Side-chain swaps in a nanobody against the J domain of C63.03

The target was the J domain of the uncharacterized J domain-containing protein C63.03 from Schizosaccharomyces pombe.

Target sequence: ELYLALGLPKDATSDQIKESYYRLSRLFHPDRHTADQKAAAEEKFQIIQHAYEVLSDPSKKEIYDNFG

Starting nanobody, numbered sequentially along the chain: EVQLVESGGGLVQAGGSLRLSCVASGITISNNLLAWYRQPPGNERDWVATIYYEGTYYADSVKGRFTVSRDNAKNTLYLQMNSLEPEDTATYYCWDDESDIWGQGTLVTVSS

Modelled complex:
């Protein structure tokens, strides 16, 4: 669920979506993790990027919110 | 001044449980991105778990065994550690993203 990937409720504002993306992206950026955690961090980073790509675009967000 | 104070560490046998607390003062933590890290003896500080709004996130090595949570009324972050293994031996630190402040750490030793 894309809102949960960003840690947000379904009624989150666009400002909250943007802020969550920036904070979680910094946290899970592979460069911030030890060698044995980099691959798992990159996977989480990509999940967060995908959630933001959908939820930050008004057209994609509307489709997601109505049809999943 | 902003402070994070961890407690709850100690010596526990493998398979046991501990709950760590991190009490915040000087800030309100209720929607902050908060994390637990740990530093095993002689090693680098590793990410363990994060809570942000409703989201919780875990390192692969602790998923299913550790639970991060917070109590906004007590301004406190928790880490429930179950099924502890000797490899979980480390000093555990809490961290607040907004303030970039670390706690002093609490030592967890898991004996076999």

All structures and outcomes here were computed, and none was confirmed by experiment.

Step 1 made the binder swaps Tyr53→Gly and Tyr57→Phe in CDR2 and Asp97→Glu in CDR3. Modelled with the target, the variant seemed a far weaker binder than the starting design, which stayed the reference. Gly53 gave up the tyrosine's packing against target Leu8. Phe57 still met target Leu24 and Phe28 but, lacking a hydroxyl, lost the hydrogen bonds to the backbone of Ala5 and Gly7. Glu97 kept the salt bridges to target Arg23 and Arg26, so trimming CDR2 was the likelier cause.

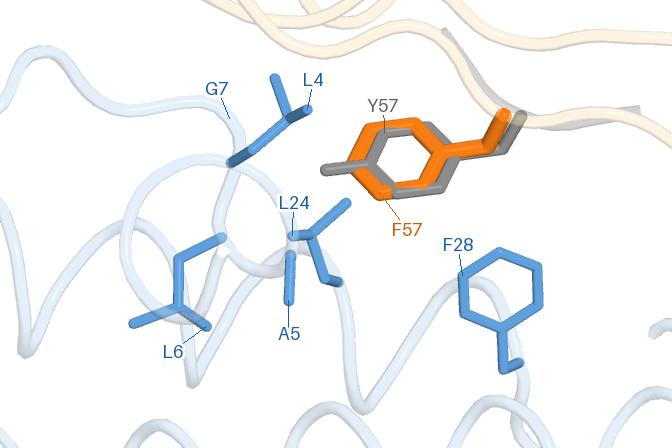
Tyr57→Phe, with the old side chain gray, the new one orange, and target residues including Ala5, Gly7, Leu24 and Phe28 blue. The close-ups each come from a single predicted structure, whose polar contacts are dashed; some don't hold up in repeat predictions, and the text doesn't count them.

Step 2 paired Tyr53→His with Gly55→Glu in CDR2. One would expect this variant to bind far more weakly than the reference. It could not be placed reliably on the target. Tyr53 had rested against target Leu8, and Gly55 had lain just within reach of target Leu4 and Gly7, where a charged side chain may have been hard to accommodate.

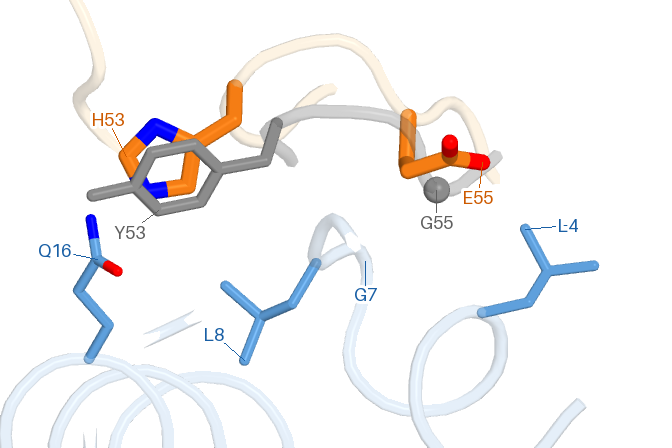
Tyr53→His and Gly55→Glu beside target Leu4, Gly7, Leu8 and Gln16.

Step 3 combined Tyr52→Met and Tyr57→Asp in CDR2. The variant showed greatly reduced predicted binding. Tyr52 had covered Ser20, Arg23 and Leu24 on a target helix, whereas methionine reached only Leu24 and Gly7. Asp57 abandoned target Leu24 and Phe28 for a salt bridge to Lys44, while binder Asp60 lost its own bridge to that lysine. A relocated charge pair probably could not repay the loss of two aromatic rings.

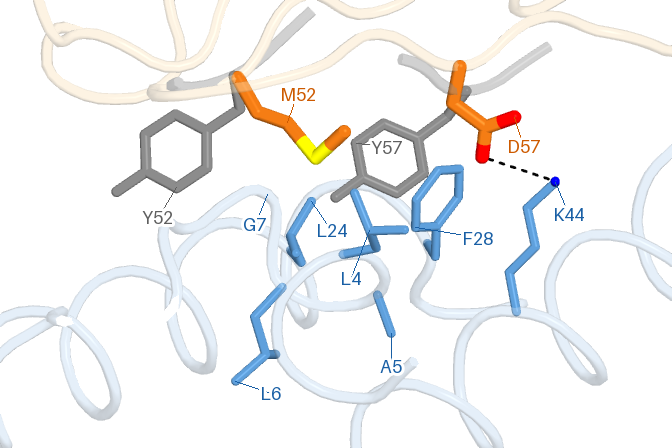
Tyr52→Met and Tyr57→Asp with target Gly7, Leu24, Phe28 and Lys44.

Step 4 introduced Leu33→Arg in CDR1 and Tyr52→Phe in CDR2. The prediction flagged the pair as probably much looser than the reference. Leu33 had nestled against target Arg23, Leu24 and Leu27, but arginine found no lasting partner, perhaps because its charge suited neither the leucines nor Arg23. Phe52 held target Ser20 and Arg23 but no longer reached Leu24.

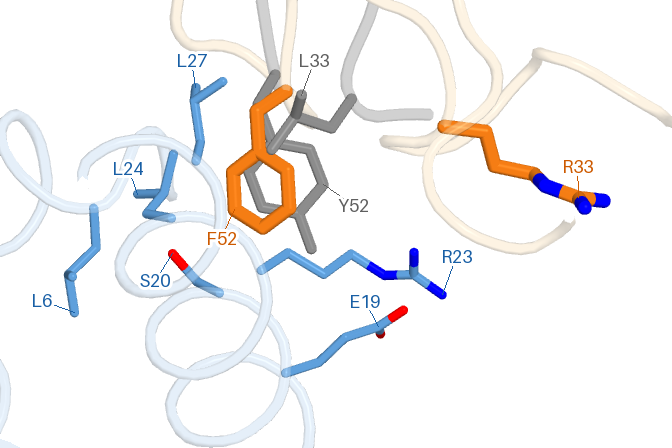
Leu33→Arg and Tyr52→Phe with target Ser20, Arg23, Leu24 and Leu27.

Step 5 tried Gly55→Leu and Tyr57→Phe in CDR2. Predicted affinity went sharply down. No dependable complex emerged, so the new contacts were unknown. As in step 2, a side chain replaced the glycine near target Leu4 and Gly7, hinting at limited room, although Phe57 had also appeared in a weaker variant.

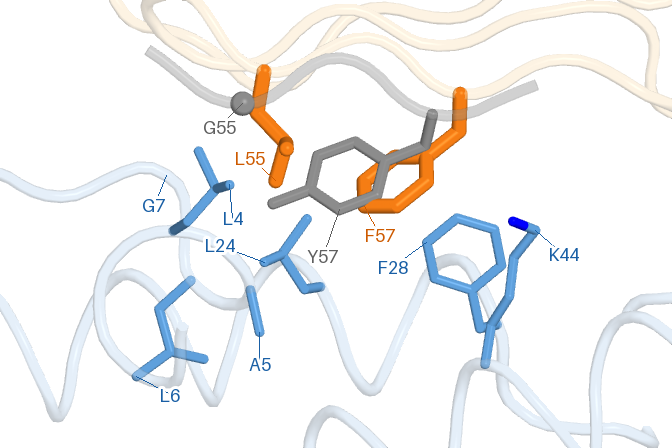
Gly55→Leu and Tyr57→Phe with target Leu4, Gly7, Leu24 and Phe28.

Step 6 brought together Tyr53→Arg and Glu54→Val in CDR2 and Asp97→Glu in CDR3. In the modelled complex this seemed a stronger binder, and it became the reference with all three swaps. Arg53 still lay against target Leu8 and added a salt bridge to Glu19, as arginine's long stem and charged tip allow. Val54 kept the backbone hydrogen bond to target Gly7 and shifted its packing from Pro9 to Gly7 and Leu8. Glu97 bridged the same arginines as before, so the gain plausibly came from CDR2, though no swap was isolated.

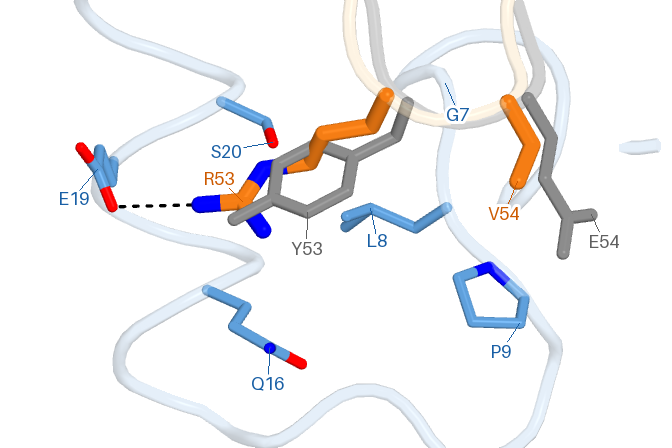
Tyr53→Arg and Glu54→Val with target Gly7, Leu8, Pro9 and Glu19.

Step 7 made Arg53→Asn in CDR2 and Trp95→Asn in CDR3. Much weaker binding would be expected than for the new reference. The short, neutral Asn53 lost the bridge to target Glu19 and only grazed Gly7 and Leu8. Asn95 lost the tryptophan's light contact with target Leu27 and Arg32. The CDR3 salt bridges also shifted, with binder Glu97 trading target Arg23 for Arg32 and binder Glu98 taking up Arg23.

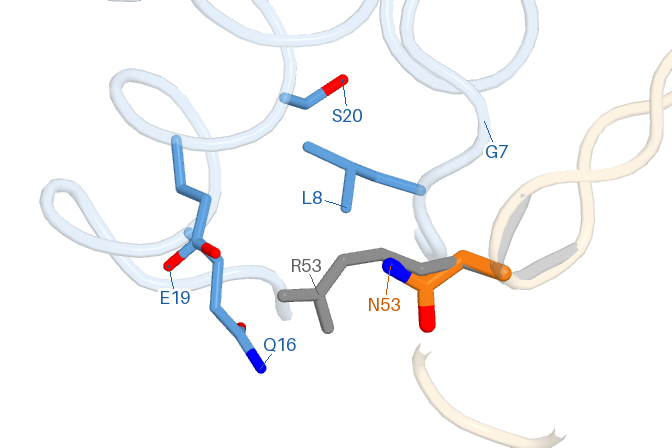
Arg53→Asn near target Gly7, Leu8 and Glu19.

Step 8 combined Val54→Ile and Ala59→Gln in CDR2 with Glu97→Trp in CDR3. The variant showed a large drop in computed binding and had no trustworthy placement. Tryptophan could not supply the charge that had paired Glu97 with target Arg23 and Arg26, a plausible cost. Added bulk at position 54, by target Gly7 and Leu8, or at 59, by Gln37, may also have mattered.

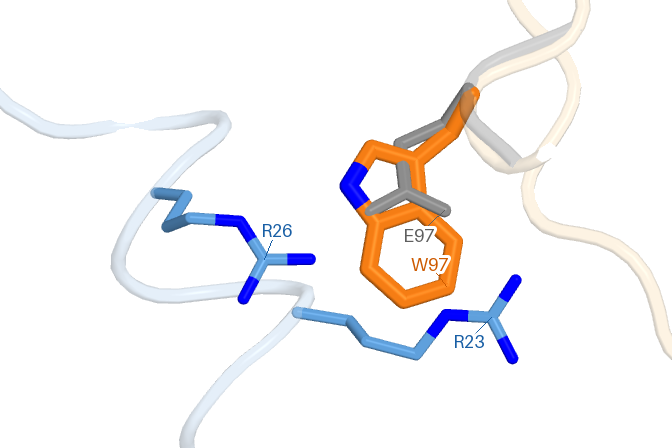
Glu97→Trp, overlaid on the reference pose, with target Arg23 and Arg26.

Step 9 changed all three loops, with Asn31→Asp, Tyr52→Arg and Glu97→Asp. It was flagged as probably far looser in prediction, and its binding position remained uncertain. All three original residues had been next to target Arg23. Arg52 would have put a positive charge there in place of a well-packed ring, which made it the likeliest liability.

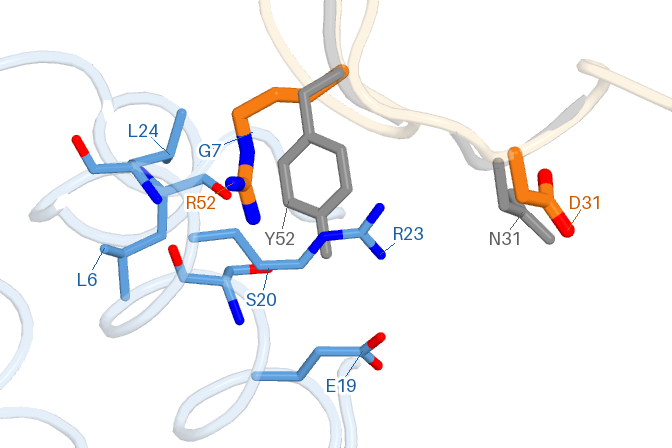
Tyr52→Arg and Asn31→Asp, overlaid on the reference pose, with target Glu19, Ser20, Arg23 and Leu24.

Step 10 paired Tyr57→Leu in CDR2 with Glu98→Tyr in CDR3. Computed affinity fell steeply, with no reliable complex to inspect. Glu98 had only brushed target Arg23, while Tyr57 had spanned from the target backbone at Ala5 and Gly7 to Leu24 and Phe28. Leucine may have been too small for that space.

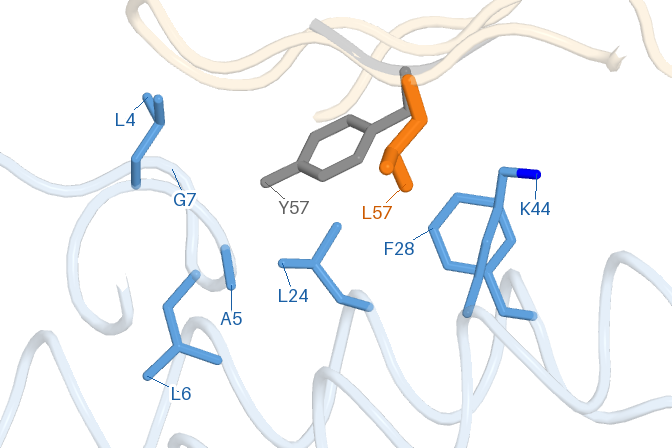
Tyr57→Leu, overlaid on the reference pose, with target Ala5, Gly7, Leu24 and Phe28.

Step 11 introduced Asn32→Glu in CDR1 and Tyr57→Trp in CDR2. As modelled, the variant appeared to bind more strongly, and both swaps passed into the reference. Glu32 turned a faint contact with target Arg23 into a salt bridge. Trp57 gave up the tyrosine's hydrogen bonds but spread its larger ring over target Leu6 and Gly7 as well as Leu24 and Phe28. Those bonds were thus dispensable here, as was one lost between the backbone of binder Tyr58 and target Lys44. Either swap could have supplied the gain.

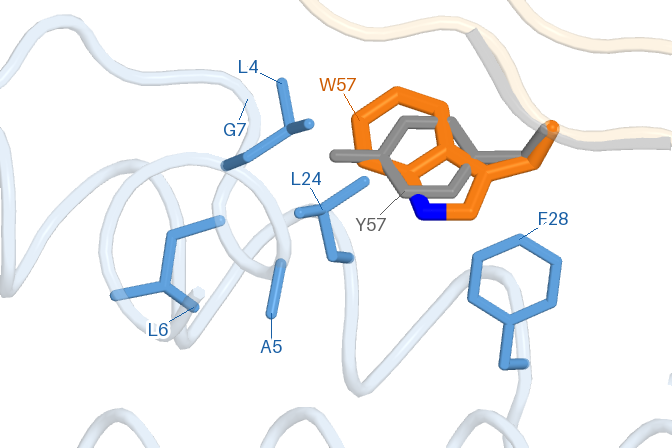
Tyr57→Trp among target Leu6, Gly7, Leu24 and Phe28.

Step 12 tried Leu33→Ile in CDR1 and Tyr58→Arg in CDR2. One would expect a much weaker hold on the target than the reference had. Ile33 kept target Arg23 but lost Leu27, and binder Tyr52 slipped off Arg23, suggesting that side-chain shape mattered as well as hydrophobicity. Arg58, like the tyrosine, made only marginal contact with target Lys44, though it brought a like charge nearby.

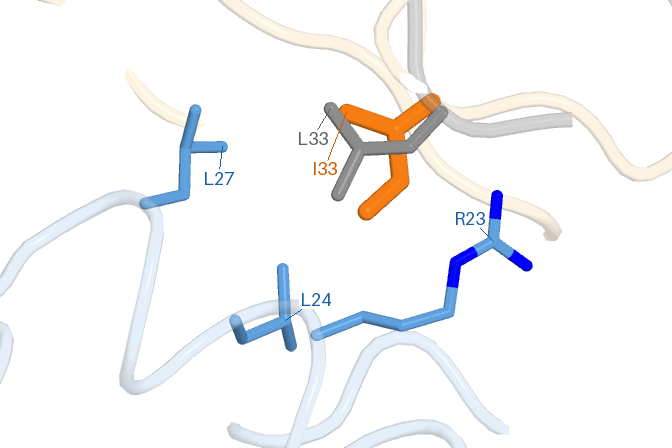
Leu33→Ile facing target Arg23, Leu24 and Leu27.

Step 13 made Glu32→Asn in CDR1 with Arg53→Gly and Trp57→Phe in CDR2. The variant showed much poorer predicted binding. The salt bridges from position 32 to target Arg23 and from 53 to Glu19 both disappeared. Phe57 retained target Leu24 and Phe28 and picked up Ala5, but released Leu6 and Gly7. Binder Tyr58 regained its backbone bond to target Lys44, which evidently did not compensate.

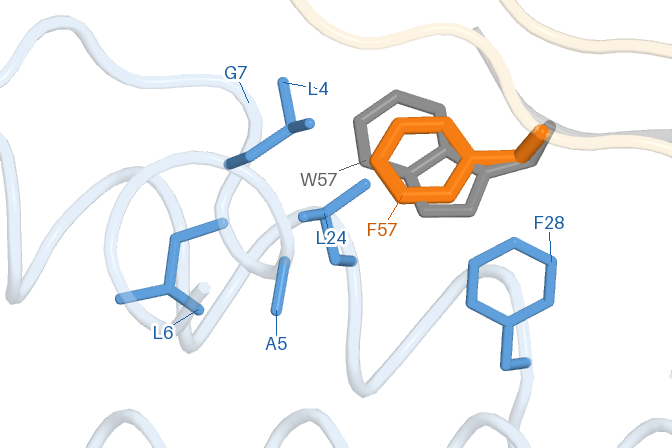
Trp57→Phe with target Ala5, Leu6, Gly7, Leu24 and Phe28.

Step 14 paired Thr50→Asn in CDR2 with Glu97→Asp in CDR3. The prediction flagged it as probably tighter, and it became the reference. Asn50 leaned on target Leu27 as threonine had, and Asp97, the starting residue, kept the bridges to target Arg23 and Arg26. Binder Asp60 lost its bridge to target Lys44. These contacts did not explain the gain.

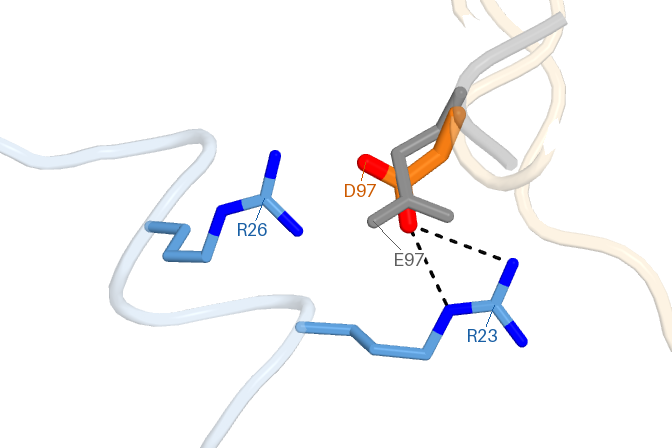
Glu97→Asp beside target Arg23 and Arg26.

Step 15 combined Leu33→Thr in CDR1 with Tyr52→Phe and Tyr58→Phe in CDR2. Predicted affinity was down by a wide margin. The smaller, polar Thr33 only skimmed target Arg23 and Leu27, and Phe52 again lost Leu24. Position 58 stayed at the fringe of target Lys44, while binder Glu98 replaced Asp97 as a partner of Arg23. Thinner packing along the target helix was a likely cause.

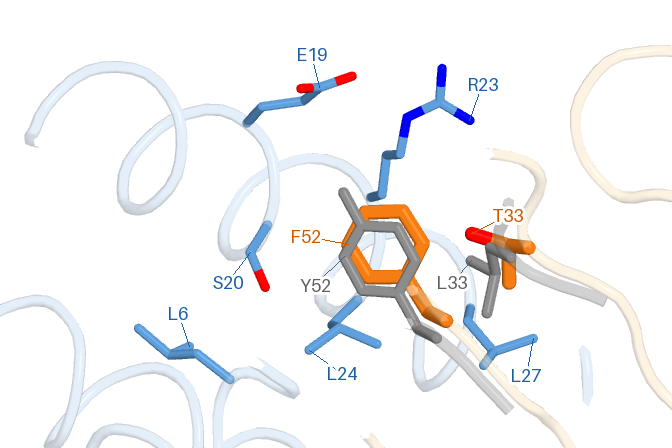
Leu33→Thr and Tyr52→Phe with target Ser20, Arg23, Leu24 and Leu27.

Step 16 introduced Leu33→Ile in CDR1 and Tyr52→His in CDR2. Modelled against the target, it seemed a far weaker binder and settled into no convincing position. Both swaps altered residues that had covered the target helix from Ser20 to Leu27, and their effects could not be separated.

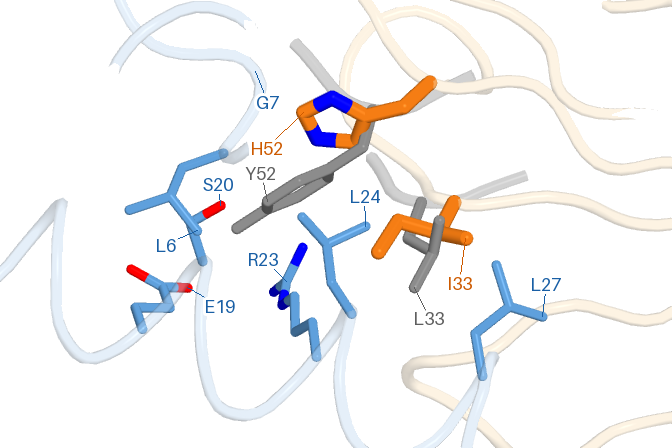
Leu33→Ile and Tyr52→His, overlaid on the reference pose, with target Ser20, Arg23, Leu24 and Leu27.

The best design was the reference from step 14, carrying Asn32→Glu, Thr50→Asn, Tyr53→Arg, Glu54→Val and Tyr57→Trp. Its interface was modelled with confidence, and it was predicted to bind far better than the start.

Final sequence: EVQLVESGGGLVQAGGSLRLSCVASGITISNELLAWYRQPPGNERDWVANIYRVGTWYADSVKGRFTVSRDNAKNTLYLQMNSLEPEDTATYYCWDDESDIWGQGTLVTVSS

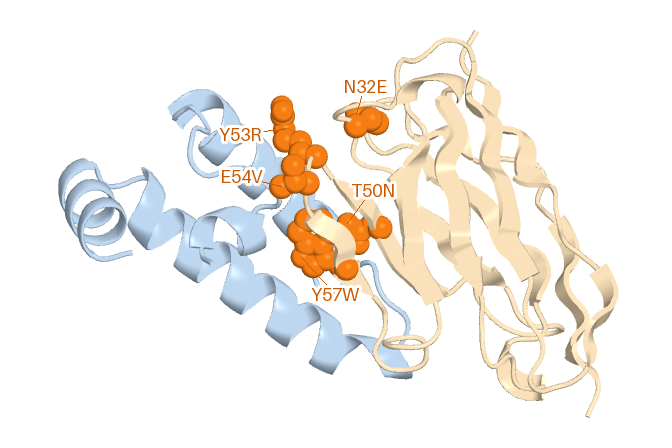
The final complex, with the target pale blue, the binder pale orange and side chains that differ from the start as orange spheres.

Although swaps always came in groups, the predictions favored a hydrophobic core with matched charges around it. In the core, they favored a large aromatic at binder position 57, with tryptophan covering target Leu6, Gly7, Leu24 and Phe28. They also favored binder Leu33 and Tyr52 along the target helix bearing Ser20, Arg23, Leu24 and Leu27, and Val54 against target Gly7 and Leu8. Binder Asn50 and Trp95 added contact with Leu27. In the untouched framework, Trp47 lay against target Phe28, His33 and Lys44, and Asp46 hydrogen-bonded to target Thr34.

Around the core, the predictions favored binder Arg53 opposite target Glu19, Glu32 opposite target Arg23, and an acid at 97 for target Arg23 and Arg26, where aspartate and glutamate each appeared in an improved design. They disfavored every variant that replaced binder Leu33, Tyr52 or Gly55, even conservatively, put a side chain smaller than tyrosine at 53 or 57, or removed the negative charge at 97.